Side-chain edits to a nanobody against a hemerythrin-like protein

The target is a hemerythrin-like domain-containing protein from Pseudonocardiaceae, possibly a single domain of it: MTLGELAAVPTPDPGVRLSRERLWDEGTRPRAPHDPGGRGYTPRQQAAGRRLIEVHDLIRAELAQLRGLLADLESGVLGAAAARDRLHTLVLRRAGTPTGGYCQAFCRLVVLHHHREDTDVFPGLRRFDPRLGAVVDRLEAEHTALHGLVDRIDRVLVEQPLDPARLRAAVDLLTDALLSHLSYEEHELVEPLARLWG

The starting binder is a 117-residue nanobody (VHH): EVQLVESGGGLVQTGGSLRLSCTASGSISSFLIMGWYRQVPGTQYELVAGIYEEGYTIYEDSVKGRFTISRDNAKNTLYLQMNSLKPEDTGMYYCAGLDESTMFLSWGQGTQVTVSS

Structure prediction before any mutation:
């Protein structure tokens, strides 16, 4: 069996901060021991490691779309009612779907991804490698803060009249926090997930 | 397990059009979002376009206004209409679907798109 390097390289946080506000202190993030690369990874392990980044790249694309919607609203291409409708329309089209906020309908991928992580993936990681406990605790706390920010965006979206500057401020903060969170998670979890799922 | 099979790739001149299709072996309504990814030579995979079951669409900036993603749930098929093609659009195009229950992507095997100058 030929062992190789992990092909899945964590996506770096670009480091650009659009908001003066912070949801958390990035300097307090715990780190767990990592394999220094003394053994390789099987093709199955390499594929398993890519899964996290694949979903995260979809989340990054969704975030870019939200930022585009905001730009359209700010330029006048899109009115407030149309912006709200685009963010909300999914809730009203499915039986049994909870009545959600505007951003929650648009950000559904992020919410479901975090839910699966918190309920399935993270418990598995704690059992697999207890040294990941502090990292998993921090990631769960960051999920809670991010979901609070989604709620804040929803509150801004229901204001009459809609204040584009307040929406911009909240979306800029979400951009900073979410991109930083995804990169931190990838740096800490791609290797353990390759081993756990591979 | 739902299998995804792409078709419609080929060679086309700059400014031309292609329509990619992705046919599923089962219901595509089990996917939260379906999309097209590409690997341009010398680059990593990038999302080109995505579409939720409910109709929201996501496009990479360089293809906005030129590409249109759509789905036909009755035919279990995802489409990508590509207009005003540029040599930079050359690459292997993959259909993918995010399984709502697992939150993992299922991938097709890809179809080559080559845009000649």

The site lies on the target's helices, where hydrophobic V55, L58, L109 and L112 are accompanied by charged and polar residues including E54, E62, Q65, R108 and R116. The nanobody engages it with its CDR loops and part of its framework. Numbering runs sequentially along each chain and follows no antibody scheme. All structures and outcomes here are computed, and none is measured.

Candidate 1. In the variant with E to Q at position 54, in CDR2, the predicted interaction with the target is preserved. Binder E54 forms a salt bridge with target R108, whereas the neutral glutamine rests against target L92. Binder S29 gains a backbone hydrogen bond to target R94, and binder E100 a salt bridge to the same arginine, which may offset the loss. The starting design remains the running best.

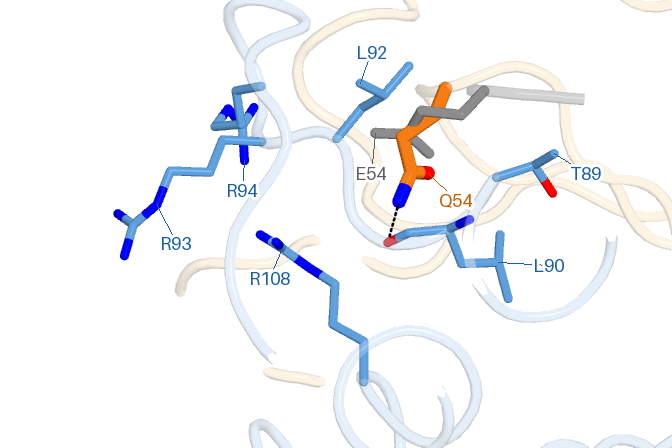
E to Q at position 54, with the old side chain gray, the new one orange, and target residues including L92, R94 and R108 blue. Only one of the repeated predictions is pictured each time, with dashes for its possible hydrogen bonds; the text goes by what most predictions agree on, which may be fewer bonds.

Candidate 2. When S to R at position 101 and L to F at position 105 are introduced together into CDR3, predicted binding improves. Serine and arginine alike only graze target R116. At position 105, leucine contacts target E54, while the larger phenylalanine also reaches target V55 and L58. Binder E100 gains contact with target L112. Better coverage of hydrophobic surface is a plausible cause, although neither edit is tested alone. Both are carried into the running best.

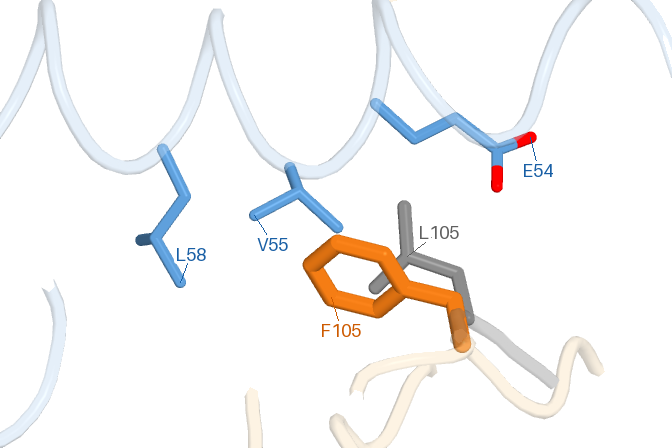
L to F at position 105, with target E54, V55 and L58.

Candidate 3. The main point about T to Y at position 102, in CDR3, is that it greatly weakens the predicted interaction. Binder T102 makes a backbone hydrogen bond to target R116; with tyrosine, the complex cannot be modelled reliably. A bulky ring replacing the small, branched threonine may disturb the loop shape that supports this bond. The edit is dropped.

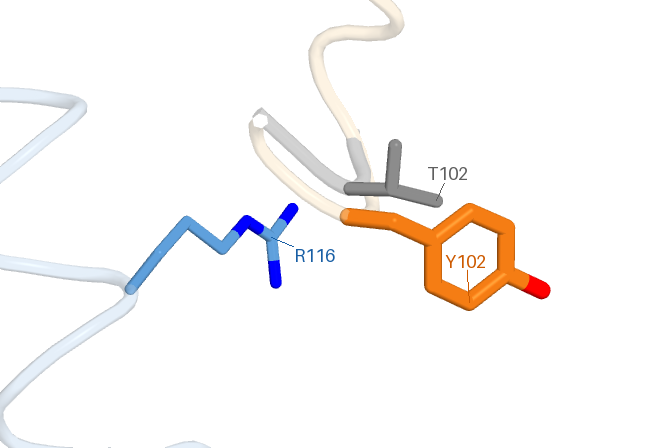
T to Y at position 102, with target R116.

Candidate 4. In the variant with M to D at position 103, also in CDR3, the predicted interaction is much weaker. Methionine lies against target L112, H113 and R116, and the aspartate variant has no dependable placement. The nearby arginine might seem to invite an acid, but a short, charged side chain is probably a poor substitute for a long, flexible, nonpolar one on this surface. M103 stays.

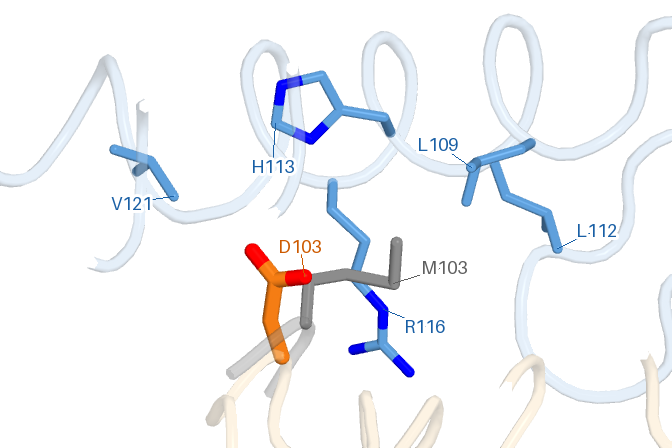
M to D at position 103, with target residues including L112, H113 and R116.

Candidate 5. When T to F at position 102 is introduced into the running best, predicted binding declines. The backbone hydrogen bond to target R116 gives way to a marginal contact, and binder E100 loses touch with target L112. Both aromatic replacements thus fare poorly, suggesting that the loop has little room for a ring here. The contacts do not explain why tyrosine costs more. T102 is retained.

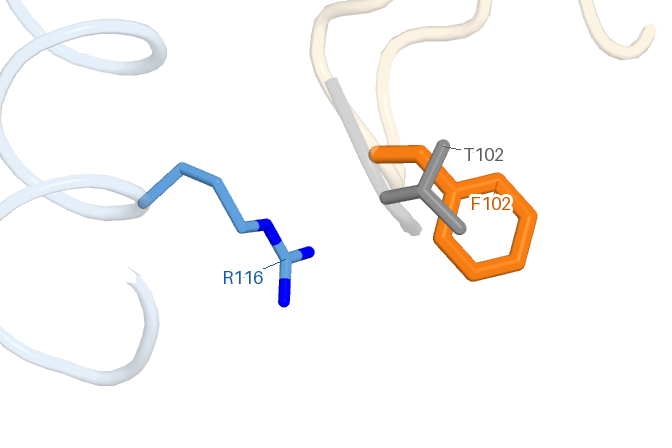
T to F at position 102, with target R116.

Candidate 6. The effect of M to F at position 103 is to weaken the predicted interaction. Phenylalanine keeps methionine's contacts with target L112, H113 and R116 and adds V55 and L109. However, binder L32 loses target L109, and binder E100 loses target L112. The rigid ring appears to gain its contacts at its neighbors' expense, so the position seems to need a suitable shape as well as nonpolar character. The edit is not kept.

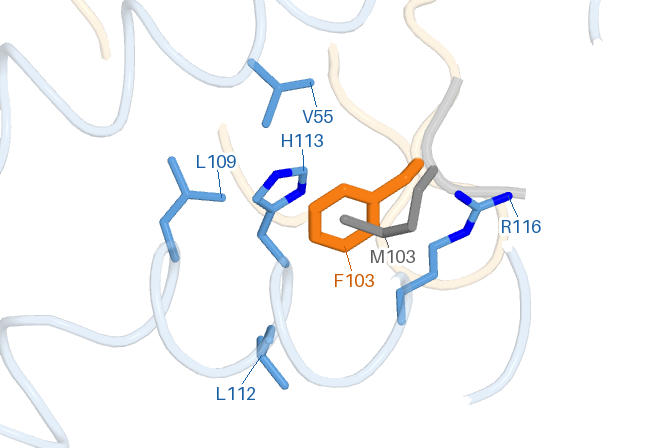
M to F at position 103, with target V55, L109, L112, H113 and R116.

Candidate 7. In the variant with Y to F at position 52, in CDR2, the predicted interaction is weakened. Both rings sit against target E62 and A105, but only tyrosine can donate a hydrogen bond to the E62 carboxylate. Because the edit removes just the hydroxyl, that bond is the likely source of the difference. Y52 stays.

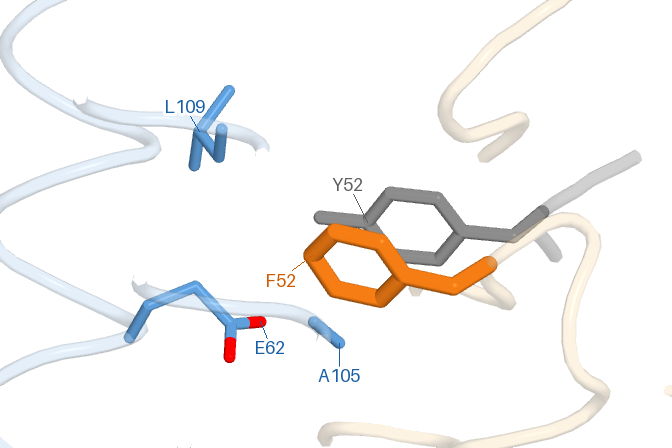
Y to F at position 52, with target E62, A105 and L109.

Candidate 8. When Y to M at position 52 is introduced, predicted binding declines sharply. Methionine offers neither the hydroxyl that bonds to target E62 nor the flat ring that meets E62 and A105, and no convincing arrangement of the complex emerges. Set beside the smaller loss with phenylalanine, this suggests that the ring contributes in its own right. The running best is unchanged.

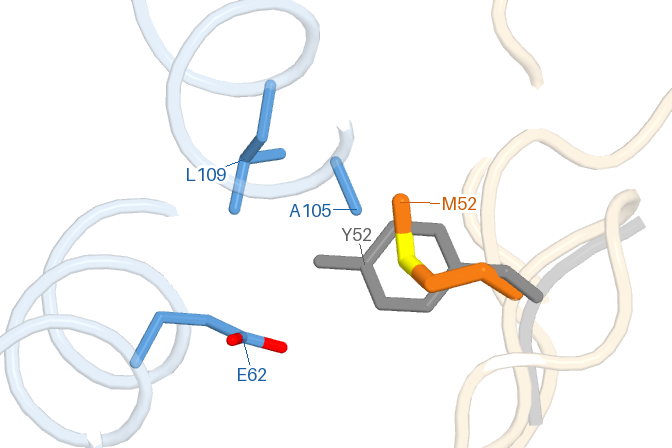
Y to M at position 52, with target E62, A105 and L109.

Candidate 9. The consequence of L to A at position 98, in CDR3, is a far weaker predicted interaction. Leucine only brushes target V55, L58 and L109, yet the alanine variant cannot be placed with confidence. Such light contacts do not account for so large a loss. Leucine may fill space that supports the surrounding binder loops, and it is retained.

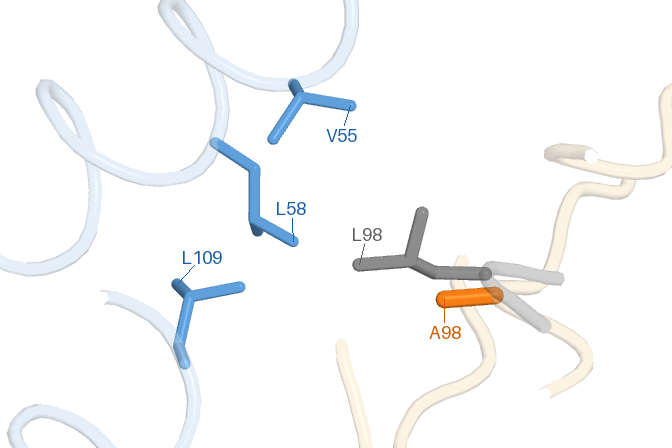
L to A at position 98, with the variant laid onto the earlier design's pose beside target V55, L58 and L109.

Candidate 10. In the variant with L to V at position 32, in CDR1, and M to F at position 103, the predicted interaction is weakened. Binder L32 touches target R108 and L109, while the shorter valine holds no consistent contact. F103 again spreads onto target V55 and L109, and binder E100 again loses target L112. Since F103 alone also causes a decline, valine's share is uncertain, but it brings no rescue. Neither edit is kept.

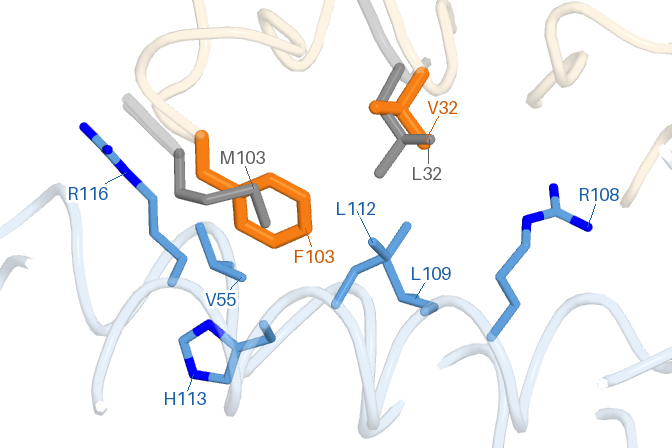
L to V at position 32 and M to F at position 103, with target residues including R108, L109 and L112.

Candidate 11. When E to M at position 100 is introduced into CDR3, predicted binding improves. Glutamate forms a salt bridge with target R108 and contacts target L112, whereas methionine merely skims R108. The contacts alone do not explain the gain. One possibility is that stripping water from a carboxylate beside hydrophobic surface costs more than the salt bridge returns. M100 joins the running best.

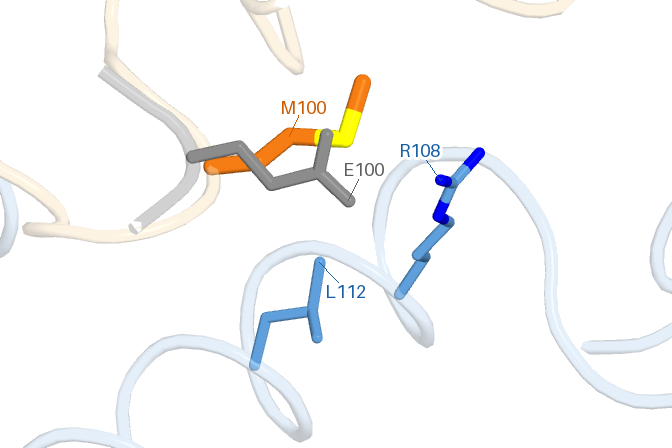
E to M at position 100, with target R108 and L112.

Candidate 12. The main point about I to R at position 58, in CDR2, is that it greatly strengthens the predicted interaction. Isoleucine offers target E62 only nonpolar contact. Arginine lies along target E62 and Q65 and forms a salt bridge with E62, while binder Y56 gains contact with target R86. A long side chain with a positive tip appears well matched to this acidic, polar part of the site. R58 is carried forward.

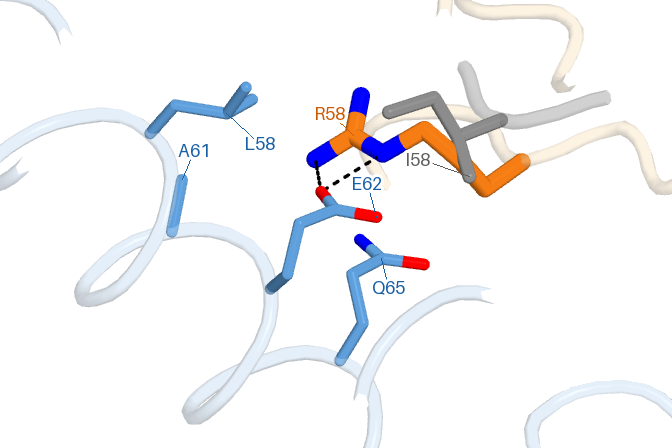
I to R at position 58, with target L58, A61, E62 and Q65.

Candidate 13. In the variant with Y to L at position 52 and R to K at position 101, the predicted interaction is greatly weakened. Leucine loses tyrosine's hydrogen bond and packing with target E62 and scarcely reaches target A105. Lysine lacks the backbone hydrogen bond that R101 now makes to target R116. The binder shifts, R58 loses its packing against target E62 and Q65, and binder Y59 loses its backbone bond to Q65. Earlier results make position 52 the likelier cause, though the edits are not separated. Both are dropped.

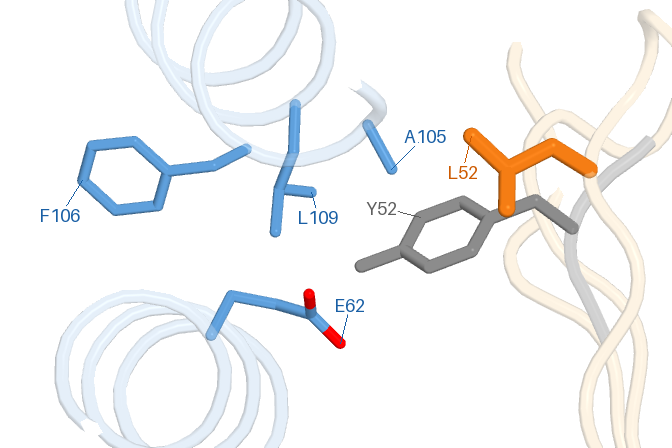
Y to L at position 52, with target E62, A105, F106 and L109.

Candidate 14. When L to F at position 98 is introduced, predicted binding falls steeply. Phenylalanine presses against target V55, L58 and L109, which leucine only brushes, and the binder moves. Binder M100 gains contact with target R108, L109 and L112, but binder L32 loses R108 and L112, and binder E54 loses its salt bridge to R108. With both alanine and phenylalanine faring badly, position 98 seems to call for intermediate bulk. L98 stays.

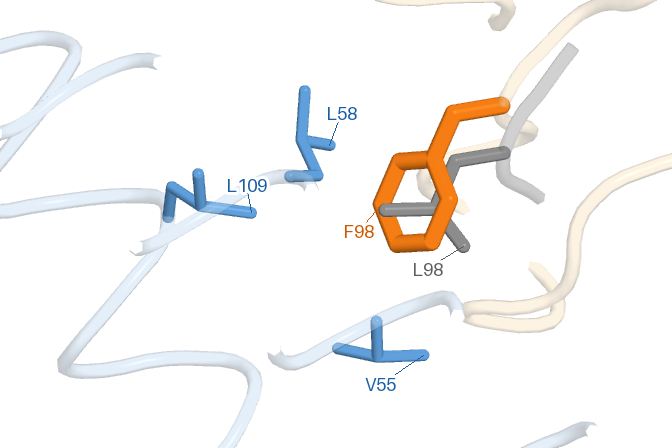
L to F at position 98, with target V55, L58 and L109.

Candidate 15. The effect of R to D at position 101 is to leave the predicted interaction about the same. The backbone hydrogen bond to target R116 fades to a faint contact. Tolerance of a charge reversal suggests that this side chain contributes little, and indirectly points to F105 as the source of the gain in candidate 2. The running best keeps R101.

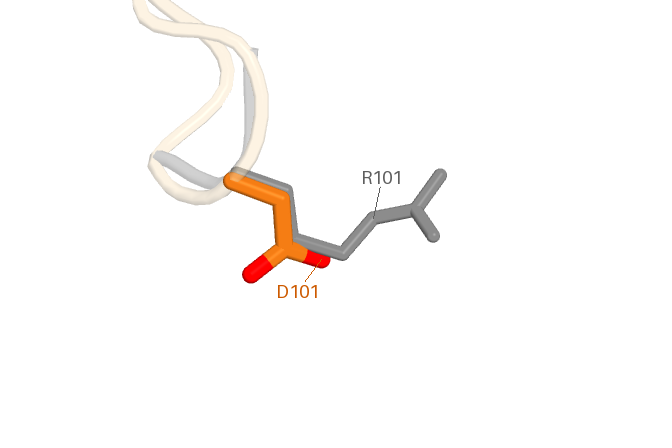
R to D at position 101, with no target residue close enough to be drawn.

Candidate 16. In the variant with Y to M at position 59, in CDR2, the predicted interaction is preserved. Both residues make a backbone hydrogen bond to target Q65. The contact uses the binder's main chain, which probably explains why the ring is dispensable. Methionine offers no clear advantage, and Y59 stays.

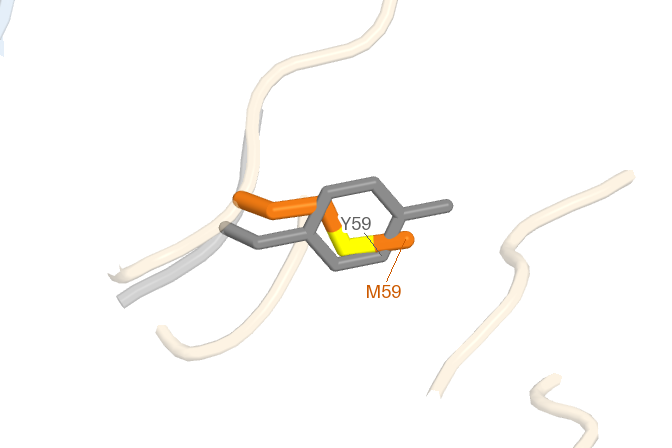
Y to M at position 59, with no target residue close enough to be drawn.

Candidate 17. When L to D at position 32 is introduced, predicted binding declines sharply. Leucine nestles against target R108, L109 and L112, and the aspartate variant yields no reliable model of the complex. As at position 103, a nearby arginine does not seem to compensate for placing a short acid against leucine side chains. L32 is retained.

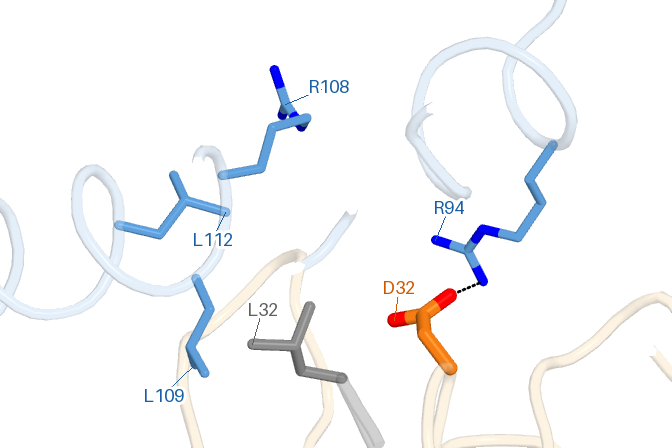
L to D at position 32, with target R94, R108, L109 and L112.

Candidate 18. The consequence of R to L at position 58 with R to S at position 101 is a far weaker predicted interaction. Leucine still touches target E62 but loses the salt bridge and the contact with target Q65. Serine gives up the backbone bond to target R116. Binder Y56 loses target R86 and L90, and binder K64 comes close to the like-charged R86. Because position 101 tolerates aspartate, losing R58 is the more probable cause, although it is not isolated here. Neither edit is kept.

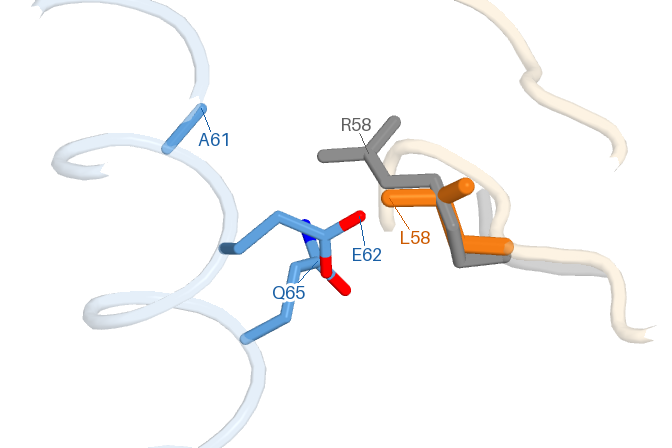
R to L at position 58, with target A61, E62 and Q65.

The best design overall is candidate 12, which carries I to R at position 58, E to M at 100, S to R at 101 and L to F at 105. Its interface is modelled with confidence, and it is predicted to bind far better than the starting design.

Its sequence is: EVQLVESGGGLVQTGGSLRLSCTASGSISSFLIMGWYRQVPGTQYELVAGIYEEGYTRYEDSVKGRFTISRDNAKNTLYLQMNSLKPEDTGMYYCAGLDMRTMFFSWGQGTQVTVSS

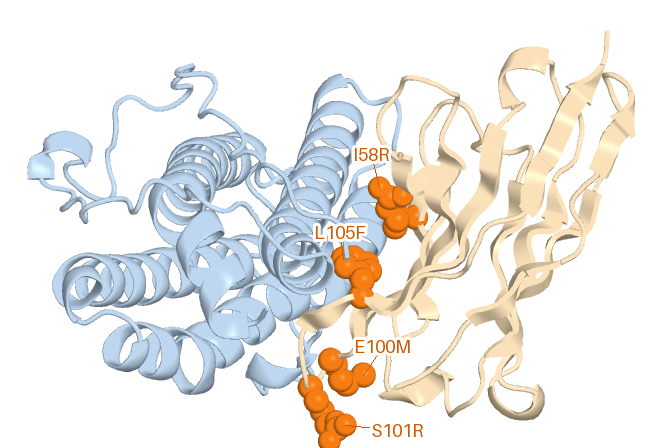
The whole final complex, with the target pale blue, the binder pale orange and the side chains that differ from the start as orange spheres.

Around target E62 and Q65, the predictions favor polar partners from CDR2: a tyrosine at binder position 52, supplying both ring and hydroxyl, and an arginine at 58, supplying reach and positive charge. Across target V55, L58, L109 and L112, they favor nonpolar side chains of fitting size: leucine at binder positions 32 and 98, flexible methionine at 103 and probably phenylalanine at 105. Methionine is preferred to glutamate at binder position 100, and threonine to an aromatic residue at 102. Binder positions 54, 59 and 101 tolerate the single edits tried.

The predictions argue against acids at binder positions 32 and 103, despite the target arginines nearby, against rings at 98, 102 and 103, and against shrinking L98 or replacing Y52. On this target, added contacts appear to help only when the neighboring residues can keep their own.